A binder for this fragment of 3-hydroxybutyryl-CoA dehydrogenase faces a mixed chemical problem. Its short helices and loops put oily side chains beside charged groups and backbone amides. Covering the oily parts releases water favorably, but any polar group buried along the way needs a new hydrogen-bond partner.

Target sequence: MGPFELNDAVGIDIGFNVFKTLYEGYKDPKFRPPLLMEKMVQAGDLGKKTGKGWYDYTSGEKKPRKDLNL

Starting nanobody (VHH): QVQLQESGGGLVQAGGSLRLSCAASGSTSSIFAMGWYRQAPGKQRELVAVIALDITRYADSVKGRFTISRDNAKNTVYLQMDSLRPEDTAVYYCNAEAADRGLHSYWGQGTQVTVSS

Predicted structure:
């Protein structure tokens, strides 16, 4: 069991938009979305709903992604 | 840094209810998702429920019986567990995913839920 399974379950785009909206509203750098999260959204890797997110679900099981390299 | 403290576990008869709480402290504004996992003896830890903003998701085995909710004023997430069954017996763990100078995952120490037949 690794981190960020929750993010994959709700959608990485949801987490990204949480931070983006808070940053735009408060202008506090602590709300700036992480670059890796933004890259995931741009690639369309949004979590379980798209087959890939922080984990790979294309097999029907949660599997590690070894192709994440930033 | 985020600290998580679970409470509300215990022994309950089948058909009964429990409400688990997970209080978060520390850098809580960096949290983008919180949820509950459970681990029964001899089994792998499994995701039970997750909440991010107003979005919730549940494991199929608990849909309609469990409800996750959040009180932002208290930085606390709840798991209301209704119509409990013996197979819900497990240690329940709170988990928070945060973005603060990188990506971090934080865990509580767990609270035992035992459902007797």
């Amino acid at each position: 069991m690794g981190p960020f399974e929750l993010n994959d379950a709700v959608g990485i785009d949801i987490g990204f938009n949480v931070f983006k909206t808070l940053y735009e509203g408060y202008k506090d750098p602590k709300f700036r979305p992480p670059l890796l999260m933004e890259k995931m959204v741009q690639a369309g890797d949004l979590g379980k709903k798209t087959g890939k997110g922080w984990y790979d679900y294309t097999s029907g099981e949660k599997k590690p992604r070894k192709d994440l390299n930033l | 840094q985020v600290q998580l403290q679970e409470s509300g576990g215990g022994l309950v008869q089948a058909g009964g209810s429990l409400r688990l709480s997970c209080a978060a402290s520390g850098s809580t504004s960096s949290i983008f998702a919180m949820g509950w996992y459970r681990q029964a003896p001899g089994k792998q830890r499994e995701l039970v429920a997750v909440i991010a903003l107003d979005i919730t998701r549940y494991a199929d085995s608990v849909k309609g019986r469990f409800t996750i909710s959040r009180d932002n004023a208290k930085n606390t997430v709840y798991l209301q567990m209704d119509s409990l069954r013996p197979e819900d017996t497990a240690v329940y763990y709170c988990n928070a995913e945060a973005a603060d100078r990188g990506l971090h995952s934080y865990w509580g120490q767990g609270t035992q839920v035992t459902v007797s037949s």

Residues are numbered sequentially along each chain, not by an antibody scheme. Every structure and effect on binding here is a prediction model's educated guess, and none is measured. Substitutions are always in the binder, and each trial is compared with the working design, the best so far. Initially that is the starting nanobody, which the model cannot place reliably on the target.

## Trial 1: M34I and L53W

Problem: What happens when M34I adds branching in CDR1 and L53W adds a large ring in CDR2? Neither old residue has a known contact.

Solution: Predicted affinity is lower. The binding mode remains uncertain, so no contact explains the drop.

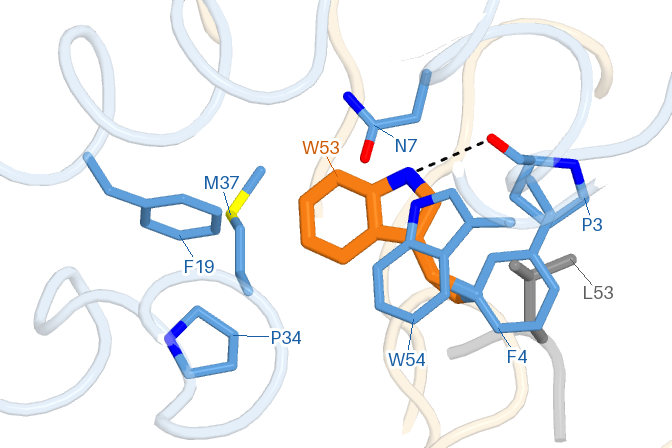
L53W near target F4, F19 and M37, with the old binder laid onto the new pose; close-ups show old side chains gray, new ones orange and target residues blue. Here and below, any dashes link polar atoms that lie close in one sampled model; a bond that most other predictions lack is treated as absent in the text.

## Trial 2: S29G and L103F

Problem: How does the unplaced binder respond to S29G, which makes CDR1 more flexible, and L103F, which adds a ring to CDR3?

Solution: The score is about level, and no dependable pose emerges.

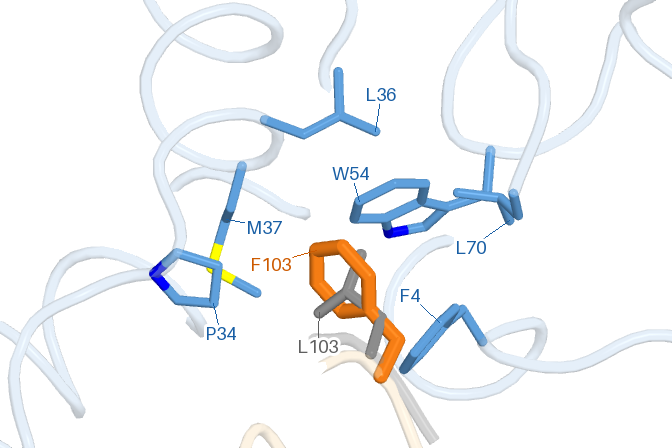
L103F with target F4, P34, M37 and W54.

## Trial 3: G35M and A99E

Problem: What comes of lengthening two small residues, neither with a known partner, through G35M and A99E?

Solution: The variant is inferior by the score. Without a trustworthy pose, the cause is unclear.

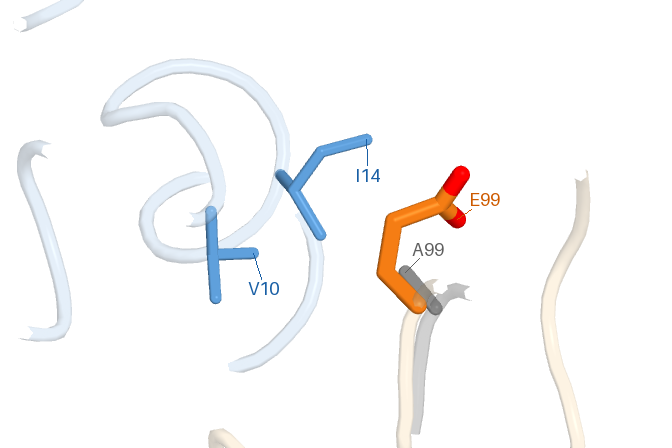
A99E near target V10 and I14, with the old binder laid onto the new pose.

## Trial 4: S30T and L103F

Problem: Contacts are still undefined, so how does L103F fare alongside S30T, an extra methyl group in CDR1?

Solution: Predicted affinity is essentially unchanged. In neither pairing does this phenylalanine settle the pose.

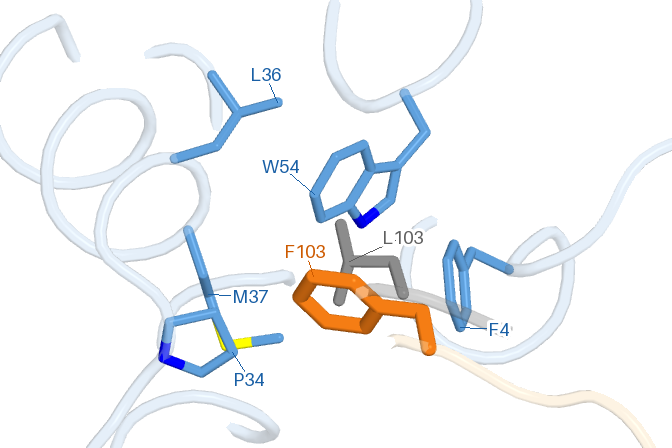
L103F beside target F4, L36 and W54.

## Trial 5: S29I, E97Q and S105G

Problem: At positions with no established partners, what follows when S29I adds bulk, E97Q removes a charge and S105G removes a side chain?

Solution: Predicted affinity falls, and the placement is too uncertain to say why.

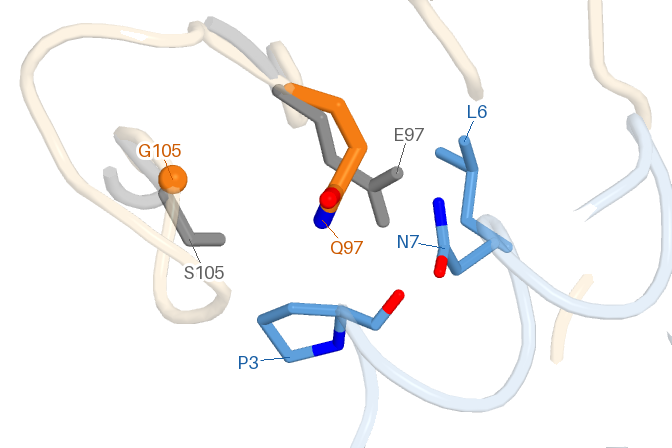
E97Q and S105G near target P3, L6 and N7, with the old binder laid onto the new pose.

## Trial 6: F32I and R57Q

Problem: What if F32I removes a CDR1 ring and R57Q a CDR2 charge, neither with an assigned contact?

Solution: This pair is inferior by the score, again with no reliable structure to interpret.

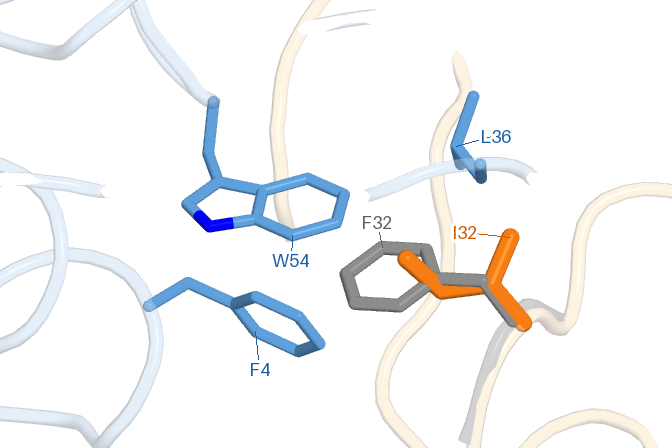
F32I near target F4, L36 and W54, with the old binder laid onto the new pose.

## Trial 7: A99L and R101H

Problem: How do A99L and R101H, a larger hydrocarbon and a compact ring, affect a CDR3 with no defined contacts?

Solution: Predicted affinity is far higher, and a credible pose appears. Binder L99 nestles against target F19, F31 and P34. Binder H101 rests on target K30, and their backbones share a hydrogen bond. Leucine plausibly anchors the loop on this oily patch, though the credit belongs to the pair. Both enter the working design.

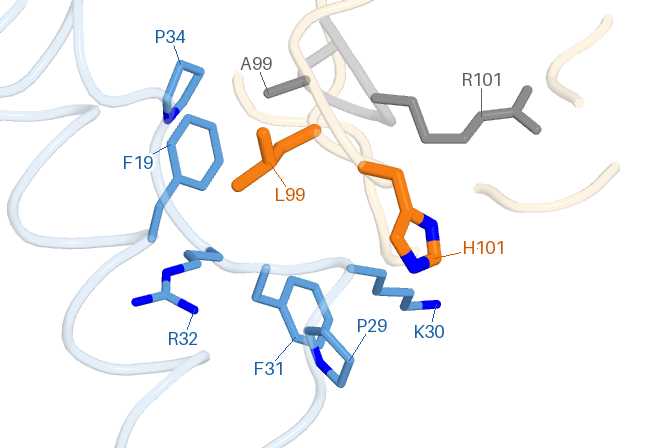
A99L and R101H with target F19, K30, F31 and P34.

## Trial 8: M34S and L103Y

Problem: Binder M34 grazes target L6, while binder L103 lies against target F4, P34 and W54. What do M34S and L103Y do?

Solution: The result is far inferior by the score. Binder S34 still grazes L6, and Y103 meets target P3 and F4. Binder F32 loses target V10, I14 and G15, suggesting that CDR1 slips off that surface.

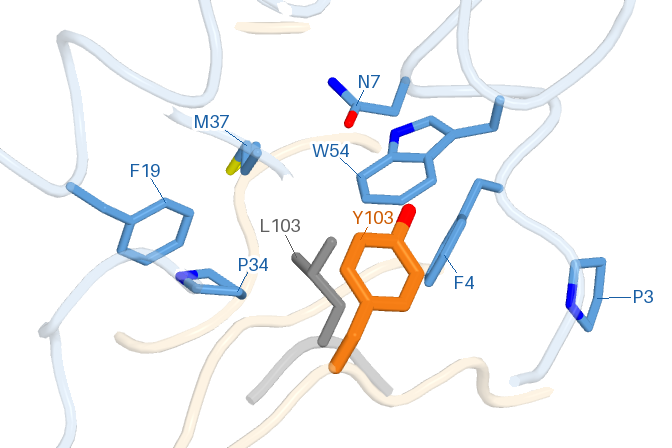
L103Y with target P3, F4, P34 and W54.

## Trial 9: V50A and S105T

Problem: Binder V50 covers target L6 and V10, and binder S105 touches target F4. What is the effect of V50A with S105T?

Solution: Predicted affinity is lower. Binder A50 only brushes target L6, A9 and V10, while T105 shifts to target P3. Binder R57 gains target A9, but that probably cannot offset the looser fit.

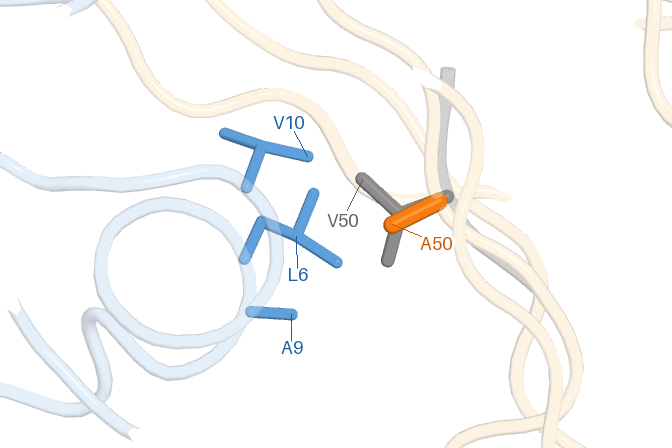
V50A with target L6, A9 and V10.

## Trial 10: I55R, L99W and S105A

Problem: Binder I55 touches target V10 and I14, L99 touches F19, F31 and P34, and S105 touches F4. How do I55R, L99W and S105A fare?

Solution: Predicted affinity drops sharply. Binder W99 adds target R32 and P33 and hydrogen-bonds to the backbone of K30, F31 and R32. However, binder R55 keeps only V10, A105 moves to P3, and F32 loses V10, I14 and G15. Gains on one loop apparently come with greater losses elsewhere.

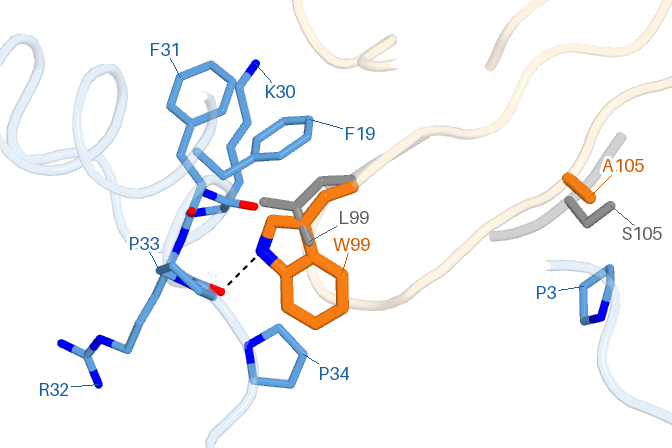
L99W and S105A with target P3, F19, F31 and R32.

## Trial 11: E97L and L99A

Problem: Binder E97 contacts target F4 and L6 and hydrogen-bonds to N7 and the backbone of E5, L6 and N7. Binder L99 covers F19, F31 and P34. What follows from E97L and L99A?

Solution: The design is inferior by the score. Binder L97 touches target P3, L6 and N7 without hydrogen bonding, and A99 retains only F19. Binder F32 trades V10, I14 and F19 for V18, while L103 gains M37. Lost polar bonds and thinner packing could both contribute.

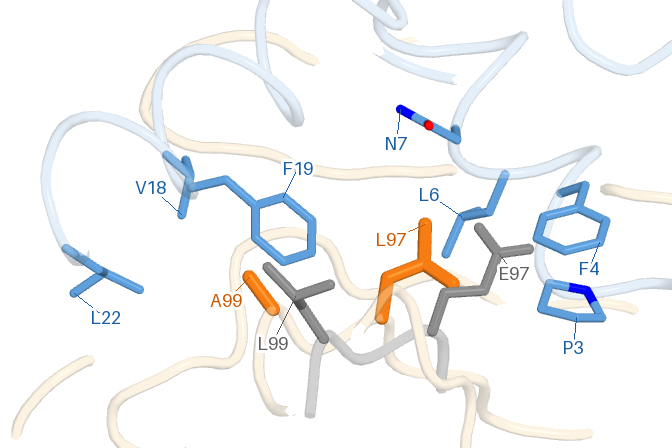
E97L and L99A with target L6, N7 and F19.

## Trial 12: S30Y, M34S and L103Y

Problem: Binder S30 has no steady partner, M34 skims target L6, and L103 meets F4, P34 and W54. What happens with S30Y, M34S and L103Y together?

Solution: This combination is far superior by the score, and all three substitutions join the working design. Binder Y30 lies across target V18, F19, L22 and F31, Y103 reaches F4, N7, F19 and M37, and S34 still skims L6. Binder F32 and E97 lose a contact and a hydrogen bond, respectively, with N7, and R57 loses its bond to the A9 backbone.

Only S30Y separates this variant from trial 8, so it makes the difference in this background. Its ring likely secures CDR1 by covering an oily patch that serine cannot reach.

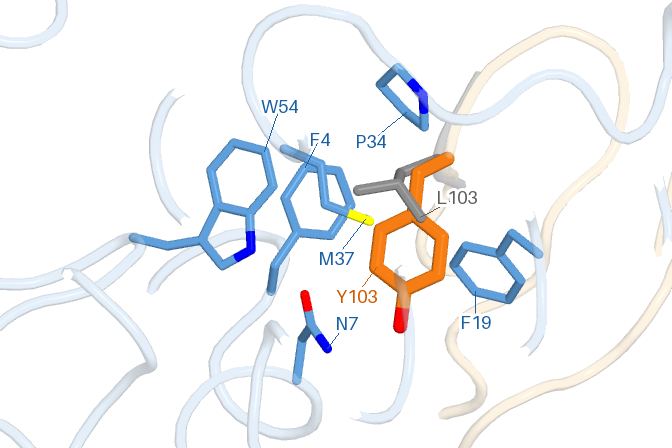
L103Y with target F4, N7, F19 and M37.

## Trial 13: Y30W, R57V and Y103E

Problem: Binder Y30 spans target V18, F19, L22 and F31, R57 brushes A9 and V10, and Y103 meets F4, N7, F19 and M37. What do Y30W, R57V and Y103E bring?

Solution: Predicted affinity is much lower, and the pose becomes unreliable. Glutamate may suit the mostly oily surroundings poorly, or tryptophan may be too large.

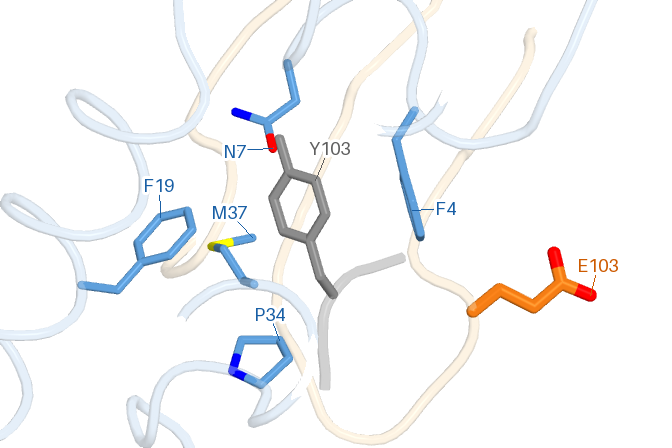
Y103E near target F4, F19 and M37, with the variant laid onto the earlier pose.

## Trial 14: F32L, S34D and L99G

Problem: Binder F32 covers target V10, I14, G15 and F19, S34 grazes L6, and L99 contacts F19 and F31. How do F32L, S34D and L99G play out?

Solution: The variant is far inferior by the score and has no dependable placement. Shrinking side chains around F19 while adding a charge near L6 probably undermines the hydrophobic interface.

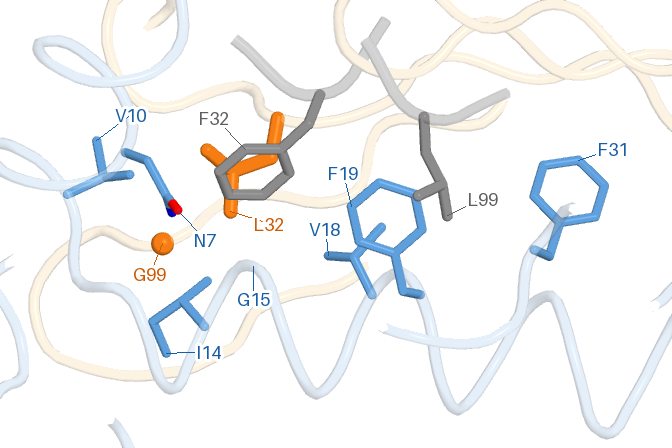
F32L and L99G with target V10, I14, F19 and F31.

## Trial 15: L99D and Y103S

Problem: Binder L99 and Y103 share target F19, with L99 also on F31 and Y103 on F4, N7 and M37. What results from L99D and Y103S?

Solution: Predicted affinity plunges, as does confidence in the pose. Small polar residues presumably make poor partners for phenylalanine rings.

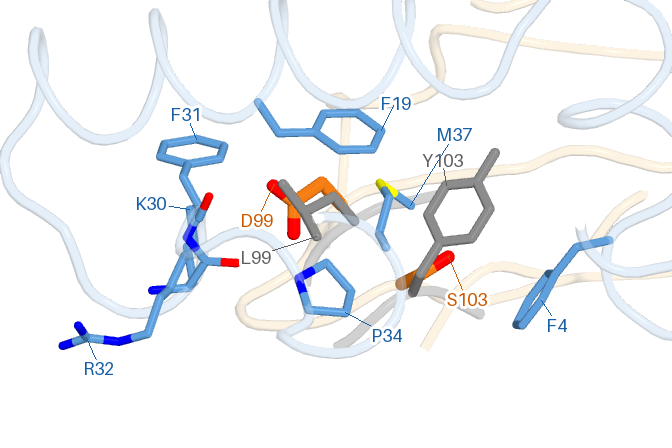
L99D and Y103S near target F4, F19 and F31, with the variant laid onto the earlier pose.

## Trial 16: S34H and E97Y

Problem: Binder S34 skims target L6, and E97 touches F4 and L6 while bonding to the backbone of E5, L6 and N7. What do the rings of S34H and E97Y do?

Solution: By the score this is far inferior, with no clear pose. Backbone NH groups at a helix's start welcome a carboxylate, a role tyrosine is unlikely to fill. Crowding may also contribute.

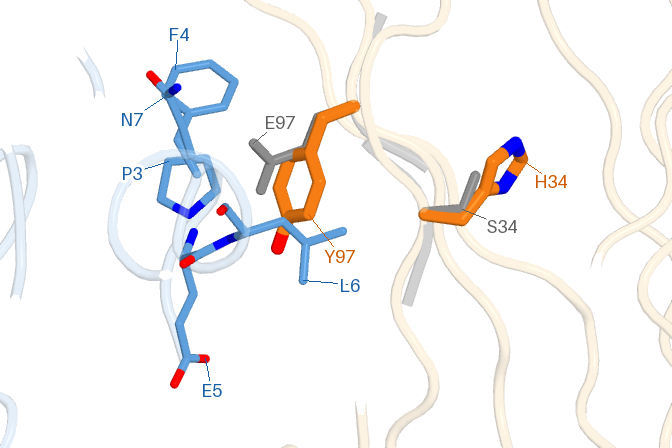
E97Y and S34H near target E5, L6 and N7, with the variant laid onto the earlier pose.

## Trial 17: Y30F, N95H and L99G

Problem: Binder Y30 covers target V18, F19, L22 and F31, N95 brushes L6, and L99 meets F19 and F31. What about Y30F, N95H and L99G?

Solution: Predicted affinity is far lower. Binder H95 presses on L6, but F30 contacts only target K30 and F31, and G99 merely skims F19 and K30. Uncovering F19 is a likely cost, so the missing hydroxyl cannot be singled out.

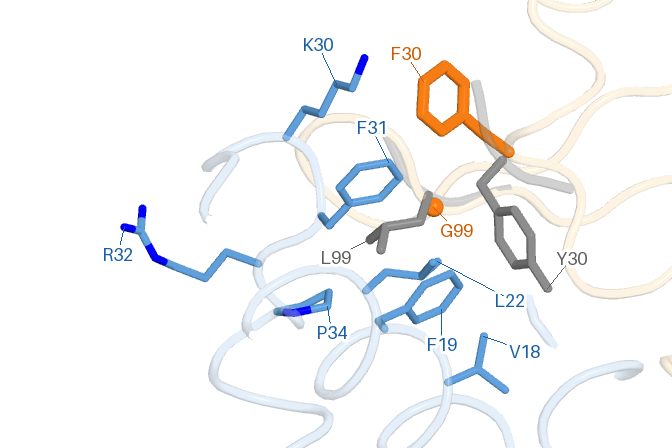
Y30F and L99G with target F19, K30 and F31.

## Trial 18: R57K and S105Q

Problem: Binder R57 lightly touches target A9 and V10, and S105 sits against F4. What changes with R57K and S105Q?

Solution: The pair proves far inferior by the score. Binder K57 brushes only A9, and Q105 moves to target P3. These modest shifts do not explain so large a loss.

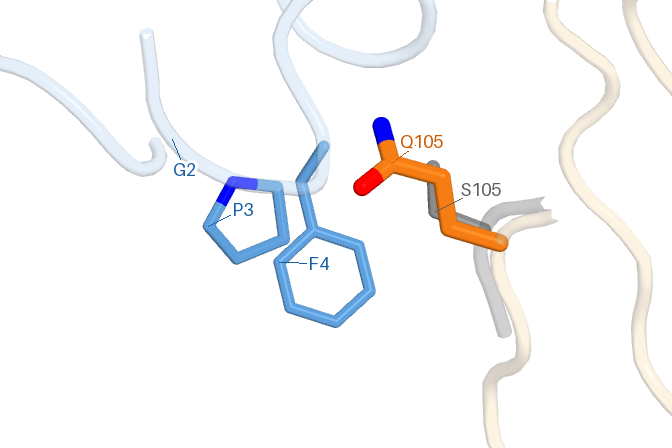
S105Q with target G2, P3 and F4.

## What this target wants

The best design comes from trial 12. It carries S30Y, M34S, A99L, R101H and L103Y, and its predicted affinity is far above the starting nanobody's.

Final sequence: QVQLQESGGGLVQAGGSLRLSCAASGSTSYIFASGWYRQAPGKQRELVAVIALDITRYADSVKGRFTISRDNAKNTVYLQMDSLRPEDTAVYYCNAEALDHGYHSYWGQGTQVTVSS

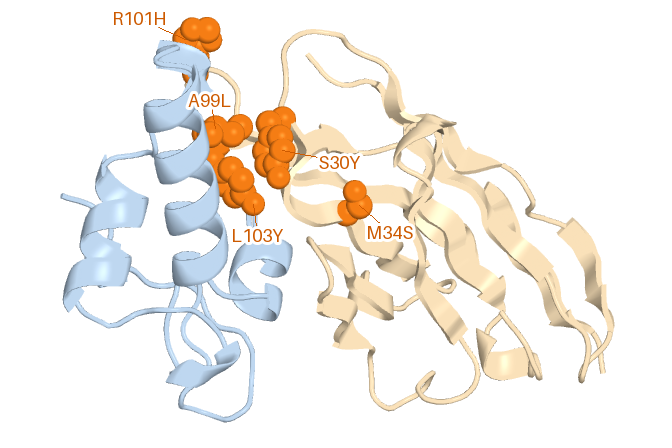
The final complex, with the target pale blue, the binder pale orange and substituted side chains as orange spheres.

The predictions favor large hydrophobic side chains surrounding target F19: aromatic rings at binder positions 30, 32 and 103, and leucine at 99. Tyrosine at 30 has the most direct support. Binder A33, L47, V50, A52 and I55 extend the nonpolar cover across target L6, V10 and I14, while W107 meets target M1.

The modelled polar anchors are binder E97 on the backbone of target E5 to N7, binder Y37 on target E5, and the backbones of binder T28 and H101 on target K30. Serine at binder 105 stays against target F4, whereas its replacements shift to P3 in every reliable pose.

The predictions argue against shrinking or charging the side chains around F19, replacing the glutamate at 97, or adding contacts that pull binder F32 off the target. Since substitutions come in groups, most of these preferences remain inferences about combinations.